Q: The target is antibiotic biosynthesis monooxygenase from Pseudomonadota: MEIRQLLALGTTMLAMASAPAFAQDSREPYVRVAEIEIDPGQLESYKAAVNEQIEAAVRLEPGVLALYAVADKENPARILVFEMYADVEAYRAHLETDHFKKYKFTTQDMVKSLKLRDAVPIRLGAKPR

The starting binder is this nanobody: QVQLVESGGGLVQAGGSLRLSCAASGFISDVLLSGWYRQAPGKQRELVAAIDFSGSIKYGDSVKGRFTISRGNAKNTVYLQMNSLSVEDTAVYYCARATEYRRGVVTAEMYKYWGQGTQVTVSS

Backbone model:
């Protein structure tokens, strides 16, 4: 009995990682905006933590469609994060990941203020890379 | 629509204890602050206790040492243990939750969700 498989490979693994979810949006994603103020003396540590979390989330979670963190140019301790998830369930799954829990524990004492808002999309556009 | 529902209120003798619970009827993302407030007849609503996402707690001066706020992990419920009750604790007790946080600040405007309240009556 001969099997012609077992050669399958890494090609199946990358299908989700490179999906062009950013360019095609026929679903209703769950969208949030976070407004964060960080202690200025901890800003570099915060940036390292949020970078690590976003890299892991985008790589590991098919339901995380976009996480964009930006700092106000005139006050870099003011951070805005745009978050886009495939649905509410994808957001709930994100909260249970090790990388999010690590980010939360690492940064909770760096936060001076935090405001979280759910948002309704008007148009979500991005260029392909 | 998310509703907060308080339970555990009622009539109790002075010196007694009550435990209030607050549960949400649905999903609230990222609760950053949970609080208990009370309003006695003819008085303004006042802070009883608040607990933030980091576990830091603030008590109103008149209840400090007698009341304890806590969270239940498995049920996402907030509790208020009230000990050594006196007639001055008679009020309607409200739970509230916020999706906004500012370090060292607890104001009523921060709360997005409020319960309808539960009556606590302390008899002498």
């Amino acid at each position: 009995m001969e099997i012609r498989q077992l050669l399958a490979l890494g090609t199946t693994m990358l299908a989700m990682a490179s999906a062009p979810a950013f360019a095609q949006d026929s679903r209703e994603p769950y969208v949030r905006v976070a407004e964060i103020e960080i202690d200025p003396g901890q800003l570099e540590s915060y940036k390292a933590a949020v970078n690590e979390q976003i890299e892991a989330a985008v790589r590991l979670e098919p339901g995380v469609l976009a996480l964009y963190a930006v700092a106000d140019k005139e006050n870099p301790a003011r951070i805005l994060v745009f978050e886009m998830y495939a649905d509410v369930e994808a957001y709930r799954a994100h909260l249970e990941t090790d990388h999010f829990k690590k980010y939360k524990f690492t940064t909770q004492d760096m936060v001076k203020s935090l405001k979280l808002r759910d948002a309704v999309p008007i148009r979500l556009g991005a260029k392909p890379r | 629509q998310v509703q907060l529902v308080e339970s555990g209120g009622g009539l109790v003798q002075a010196g007694g204890s009550l435990r209030l619970s607050c549960a949400a009827s649905g999903f609230i993302s990222d609760v950053l602050l949970s609080g208990w407030y009370r309003q006695a007849p003819g008085k303004q609503r006042e802070l009883v206790a608040a607990i933030d996402f980091s576990g830091s707690i603030k008590y109103g001066d008149s209840v400090k040492g007698r009341f304890t706020i806590s969270r239940g992990n498995a049920k996402n419920t907030v509790y208020l243990q009230m000990n050594s009750l006196s007639v001055e604790d008679t009020a309607v007790y409200y739970c509230a939750r916020a999706t906004e946080y500012r370090r060292g600040v607890v104001t009523a405007e921060m709360y997005k969700y409020w319960g309808q309240g539960t009556q606590v009556t302390v008899s002498s």

A: Every structure, gain, loss and tie described here is computed, not measured.

Q: Numbering sequentially along each chain, the first design is F27M+R103H. Binder F27 rests against target V88, Y91 and R92. Binder R103 salt-bridges target D39 and hydrogen-bonds to the backbone of D109, V111 and K112. Does this pair undermine what the starting design already does well?

A: Yes, it is predicted to undermine it, so the start remains the incumbent. M27 only grazes target R92, and H103 keeps just the K112 contacts. Methionine probably covers the helix less well than a flat ring, while histidine lacks arginine's reach and dependable charge.

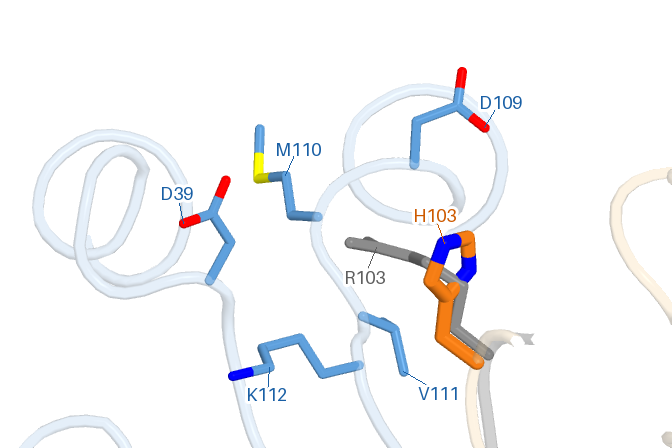
R103H is shown near target D39 and D109 to K112, with the old side chain gray, the new one orange and target residues blue. These views use one predicted model apiece and draw its polar contacts as dashes; the text follows the consensus of the predictions, so the two can differ.

Q: Binder S29 hydrogen-bonds to target Y30 and touches Y91, while binder F53 lies against target Q108. Can you tell me whether S29D+F53E damages the interface?

A: Yes, predicted binding suffers. D29 forms a salt bridge with target R92 and E53 with target K104, but the pose shifts. Binder F27 loses target V88 and Y91, and binder Y101 loses target V111. The new charge pairs apparently cannot repay the lost aromatic packing.

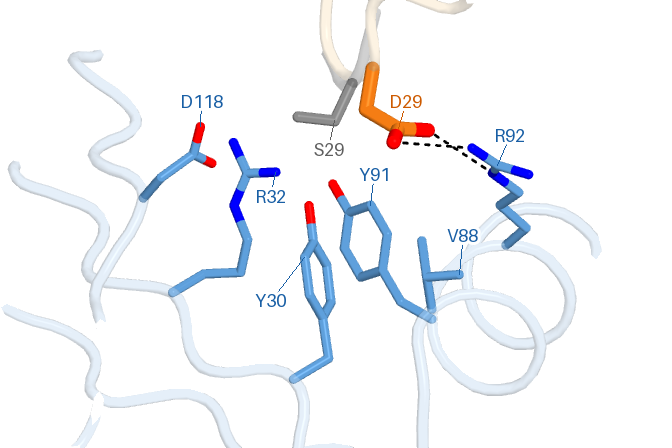
S29D is shown with target Y30, R32, Y91 and R92.

Q: Binder T99 shares a backbone hydrogen bond with target L116, and binder R103 holds target D39 and the backbone around V111. Does T99V+R103N cost us anything in binding?

A: Yes, a great deal of predicted binding is lost. No reliable placement emerges, so the new contacts are unknown. Asparagine seems too short to replace arginine's network, though its effect cannot be separated from valine's.

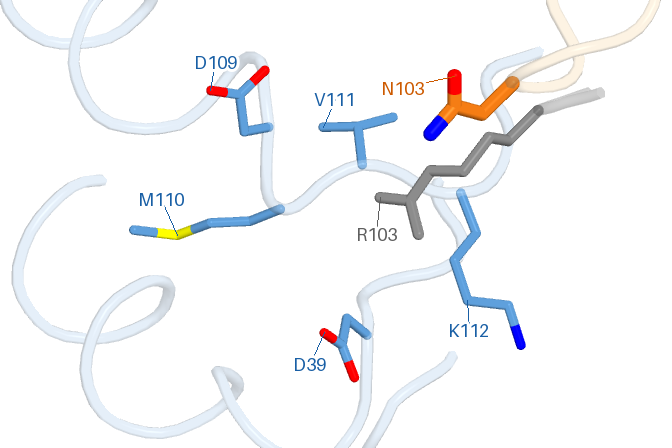
R103N is shown with target D39, D109, V111 and K112.

Q: Binder E100 lies along target K115, and binder R102 skims target K112 and S113. Is binding lower or higher after E100Y+R102F?

A: Much lower, by prediction. Y100 still meets target K115 and F102 settles against target S113, so the contacts do not explain the drop. Two aromatic rings may simply suit this polar stretch of strand poorly.

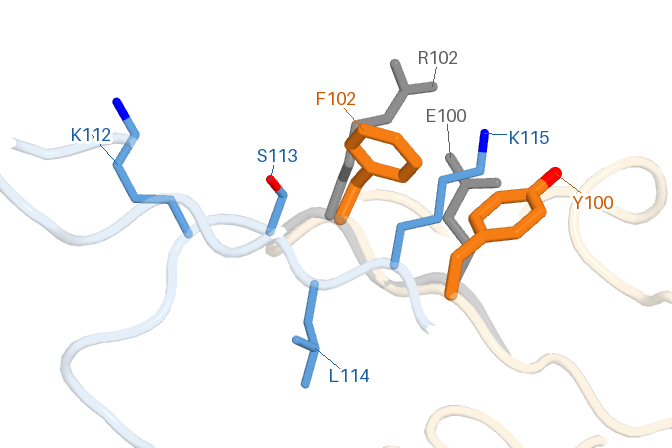
E100Y+R102F is shown beside target K112 to K115.

Q: With binder T99 bonded to the backbone of target L116, and binder R102 skimming target K112 and S113, how's binding affected by T99L+R102K?

A: Positively, in the prediction, and this becomes the incumbent. L99 keeps the backbone bond, and K102 sits against target S113. Elsewhere, binder D30 gives up target L116 and gains a salt bridge with K104. The pair may seat CDR3 a little differently, but neither mutation can take the credit alone.

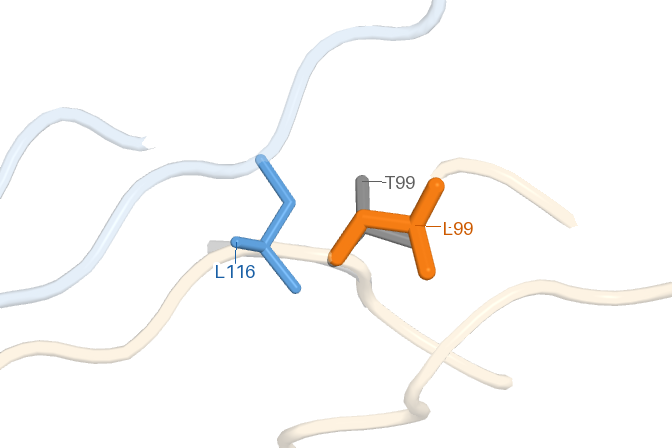
T99L is shown with target L116.

Q: Binder D30 now has that bridge and a backbone hydrogen bond with target Y91, while binder L99 pairs with target L116. Does D30N+L99T undermine what the incumbent does well?

A: Yes, modelled binding weakens. N30 hydrogen-bonds to target R32 and D118 and touches L116, but a neutral amide cannot keep the salt bridge. T99 retains the backbone bond. The lost charge, the lost leucine or both could be responsible.

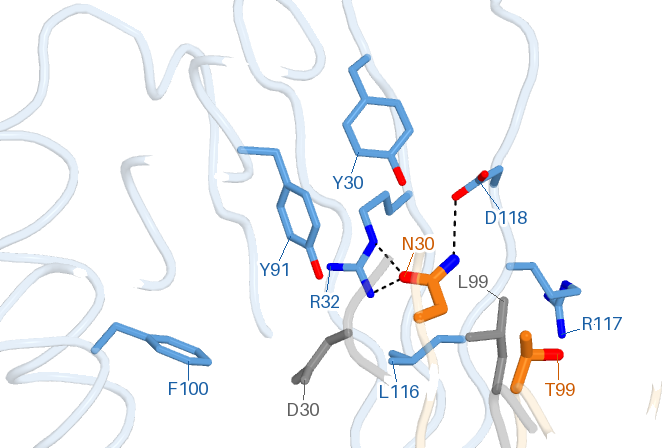
D30N+L99T is shown with target R32, Y91, L116 and D118.

Q: In the incumbent, binder S29 only brushes target Y30, R32, Y91 and D118, and binder S54 touches target Q108. Would you be able to tell me whether S29A+S54R damages the interface?

A: No, it is expected to benefit binding, and both mutations carry forward. A29 nestles against target Y91, while R54 keeps target Q108 and adds a salt bridge with D109. A methyl group plausibly suits the aromatic ring, and arginine reaches an acid that serine cannot.

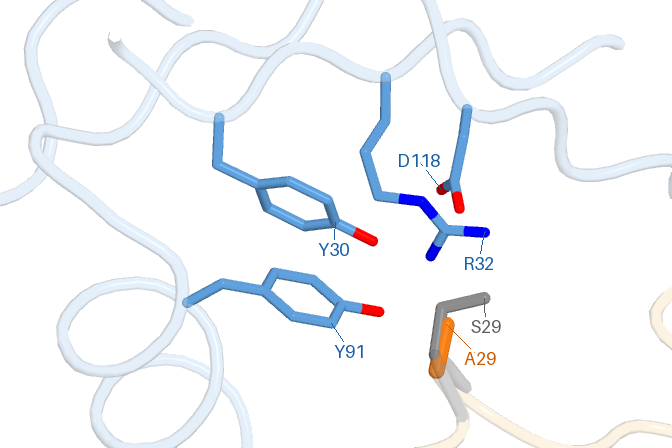
S29A is shown with target Y30, R32, Y91 and D118.

Q: Binder R54 holds target Q108 and D109. Binder Y101 covers target V111 and S113 and shares a backbone bond with L114. Does R54K+Y101N cost us anything?

A: Yes, the computed loss is large. K54 keeps the salt bridge but leaves target Q108, and N101 keeps only the backbone bond. Binder D30 also loses target Y91 and K104. This suggests that charge and backbone pairing need the side-chain packing around them.

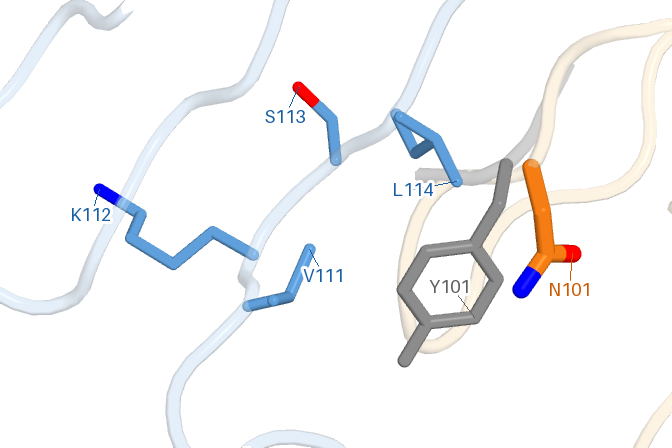
Y101N is shown with target V111 to L114.

Q: Binder E100 meets target K115, next to where binder Y101 engages target V111, S113 and L114. Is binding lower or higher after E100Y+Y101R?

A: It is predicted to be far lower, with no trustworthy pose to read contacts from. Removing an acid and adding a base may be unfavorable beside a target strand that already carries K112 and K115.

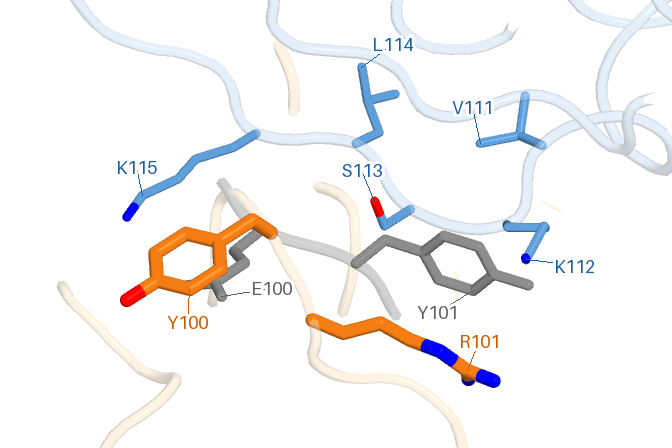
E100Y+Y101R is laid onto the earlier design's pose, beside target V111 to K115.

Q: Binder A29 rests on target Y91, and binder Y111 has no lasting contact with the target. How's binding affected by A29G+Y111F?

A: Positively, as modelled, making this the new incumbent. G29 only skims target Y91 and L95, and F111 still has no stable partner. Binder F27 and D30 both gain target L95, although D30 loses its backbone bond with target Y91. Glycine may let CDR1 settle closer to the helix, but an indirect effect of Y111F remains possible.

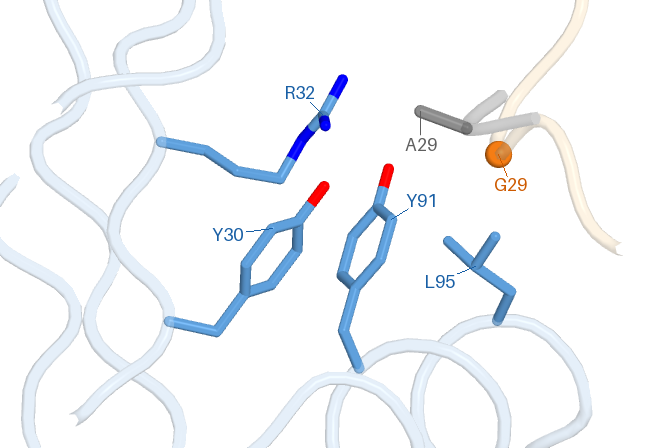
A29G is shown with target Y30, R32, Y91 and L95.

Q: Binder F53 now leans on target K104 and Q108, and binder R103 still engages target D39, D109, V111 and K112. Does F53D+R103I undermine the incumbent's strengths?

A: Yes, severely, according to the prediction. D53 salt-bridges target K104 but leaves Q108, and I103 retains only its contacts with target K112. Isoleucine's side chain offers neither charge nor hydrogen bonds, and losing the ring at binder position 53 may add to the harm.

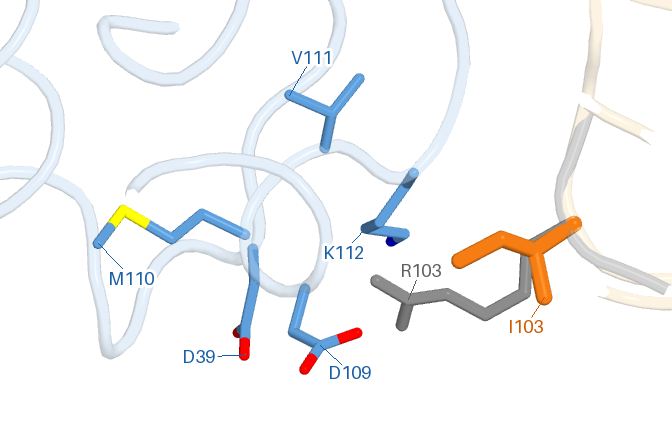
R103I is shown with target D39, D109, V111 and K112.

Q: Binder L32 sits against target L114 and L116, and binder R54 spans target Q108 and D109. Can you tell me whether L32V+R54G damages the interface?

A: Yes, predicted binding suffers badly. V32 still reaches both target leucines, but G54 loses the salt bridge and hardly meets target Q108. Binder F27 also loses target L95. The missing arginine is the most visible suspect, though the shorter valine may fill its hydrophobic patch less well.

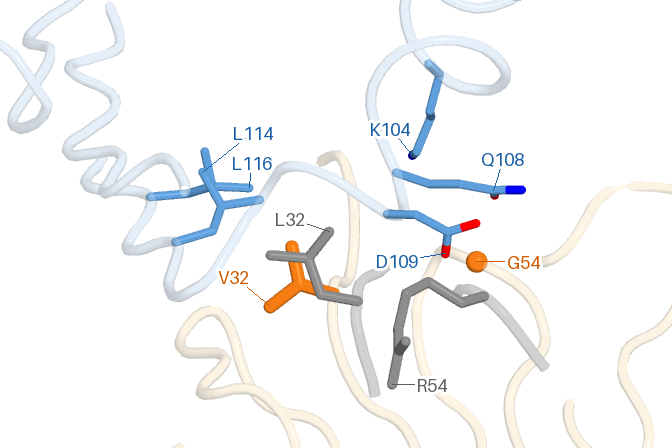
L32V+R54G is shown with target Q108, D109, L114 and L116.

Q: Binder F27 covers target V88, Y91, R92 and L95. Binder Y101 lies over target V111 to S113 and bonds to L114. Does F27L+Y101K cost us any binding?

A: Yes, the expected cost is heavy. L27 makes no persistent contact, and K101 keeps only the backbone bond. Binder I28 picks up target Y30 and V88, but binder D30 loses target L95, K104 and L116. The rings seem to supply broad surfaces that these replacements cannot match.

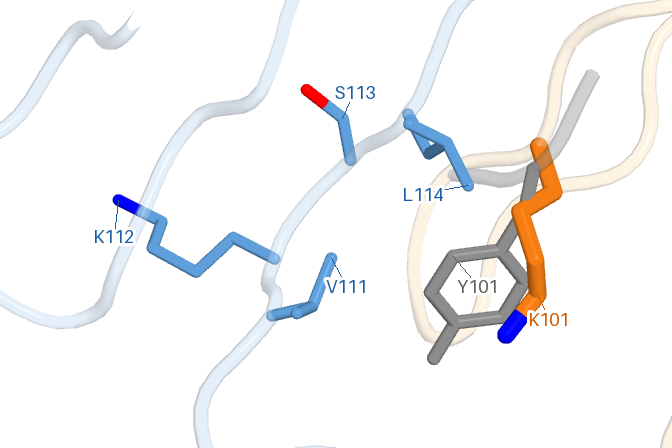
Y101K is shown with target V111 to L114.

Q: Binder G29 lightly touches target Y91 and L95, and binder F53 rests on target K104 and Q108. Is binding lower or higher after G29D+F53E?

A: Lower, as computed. The acids again pair with target R92 and K104, respectively. Binder D30 trades its bridge to target K104 for one to R32, and both it and binder F27 lose target L95. E53 may be competing for a lysine that already had a partner, while D29 may crowd the helix.

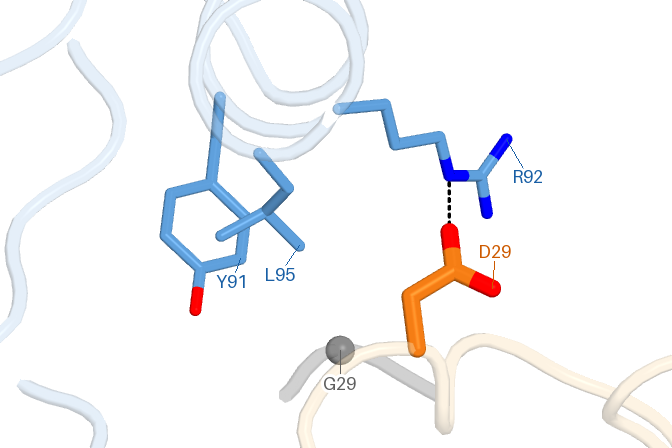
G29D is shown with target Y91, R92 and L95.

Q: Binder I57 has no regular target contact, and binder K102 touches target S113. How's binding affected by I57L+K102R?

A: It isn't, really, in the prediction, so the incumbent stays. L57 likewise finds no steady partner, and R102 grazes target K112 and S113. Both swaps preserve side-chain character at positions with little contact, which probably explains the tolerance.

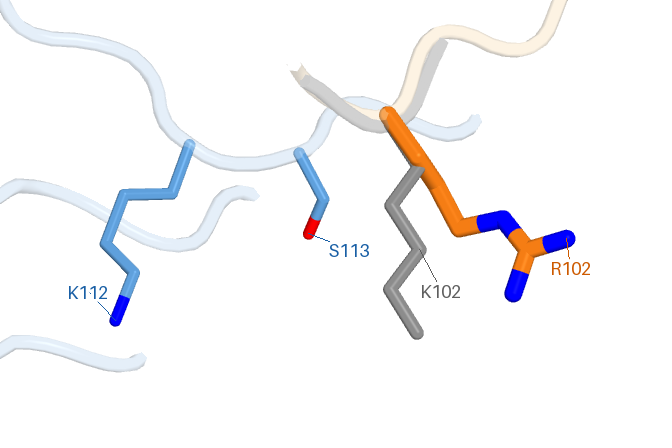
K102R is shown with target K112 and S113.

Q: Binder F27 sits on target V88, Y91, R92 and L95, and binder E100 on target K115. Does F27L+E100R undermine what the incumbent does well?

A: Yes, it is predicted to. L27 merely brushes target R92, although binder I28 gains target Y30, V88 and Y91. R100 still lies against target K115, now placing like charges together. Weaker helix coverage and repulsion could each contribute.

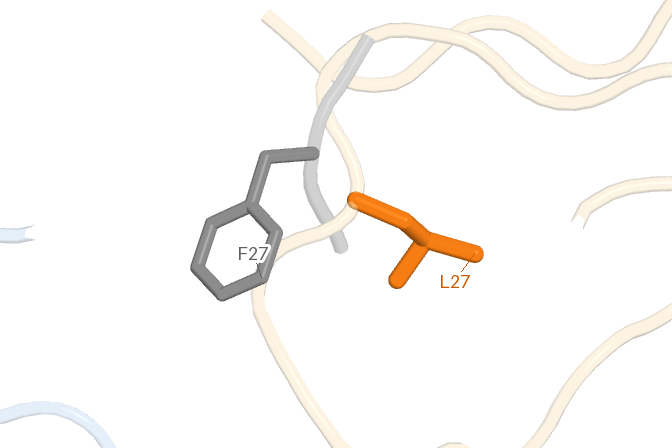
F27L is shown with the old binder laid onto the new pose and no target residue near enough to draw.

Q: Binder D30 touches target L95 and L116 and salt-bridges K104, while binder R54 touches target Q108 and salt-bridges D109. Would you be able to tell me whether D30E+R54L damages the interface?

A: Yes, binding is expected to suffer. E30 keeps target K104 and L116 but loses L95. L54 keeps target Q108 without the bridge, and binder F53 loses its own Q108 contact. Leucine cannot pair with an acid, and glutamate's extra length may fit less snugly.

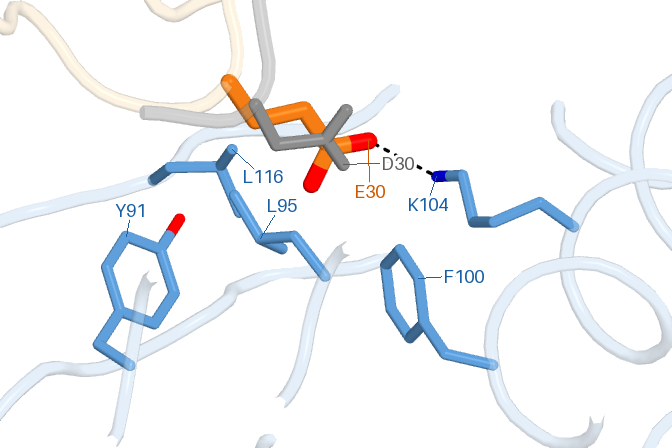
D30E is shown with target Y91, L95, K104 and L116.

Q: Which design ranks highest overall?

A: The incumbent, S29G+S54R+T99L+R102K+Y111F relative to the start. It is predicted to bind far better than the starting design, with a confidently modelled interface. Its sequence is: QVQLVESGGGLVQAGGSLRLSCAASGFIGDVLLSGWYRQAPGKQRELVAAIDFRGSIKYGDSVKGRFTISRGNAKNTVYLQMNSLSVEDTAVYYCARALEYKRGVVTAEMFKYWGQGTQVTVSS

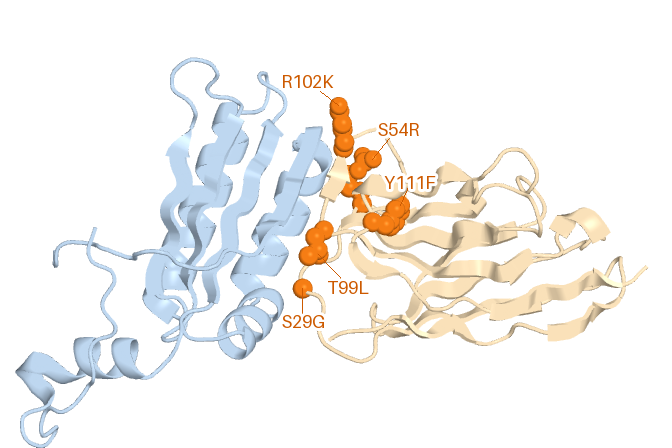
The whole final complex is shown with the target pale blue, the binder pale orange and side chains that differ from the start as orange spheres.

Q: What does this target want from a binder?

A: The predictions favor a CDR3 that pairs its backbone with the target strand at K112, L114 and L116. Along it, they favor binder L99, an acidic E100 beside target K115, an aromatic Y101 over target V111 to S113, and binder R103 reaching target D39 and the nearby backbone. Binder position 102 appears to accept lysine or arginine.

Against the target's helices, they favor rings at binder positions 27 and 53, a tiny residue at 29, aspartate at 30 for target K104, and arginine at 54 for target Q108 and D109. Binder L32 supplies hydrophobic contact with target L114 and L116.

Because the mutations come in pairs, each single-position preference is an inference. Taken together, the predictions argue against replacing binder R103 or R54, removing the interface rings, or putting acids at binder positions 29 and 53, where new salt bridges come at the expense of packing.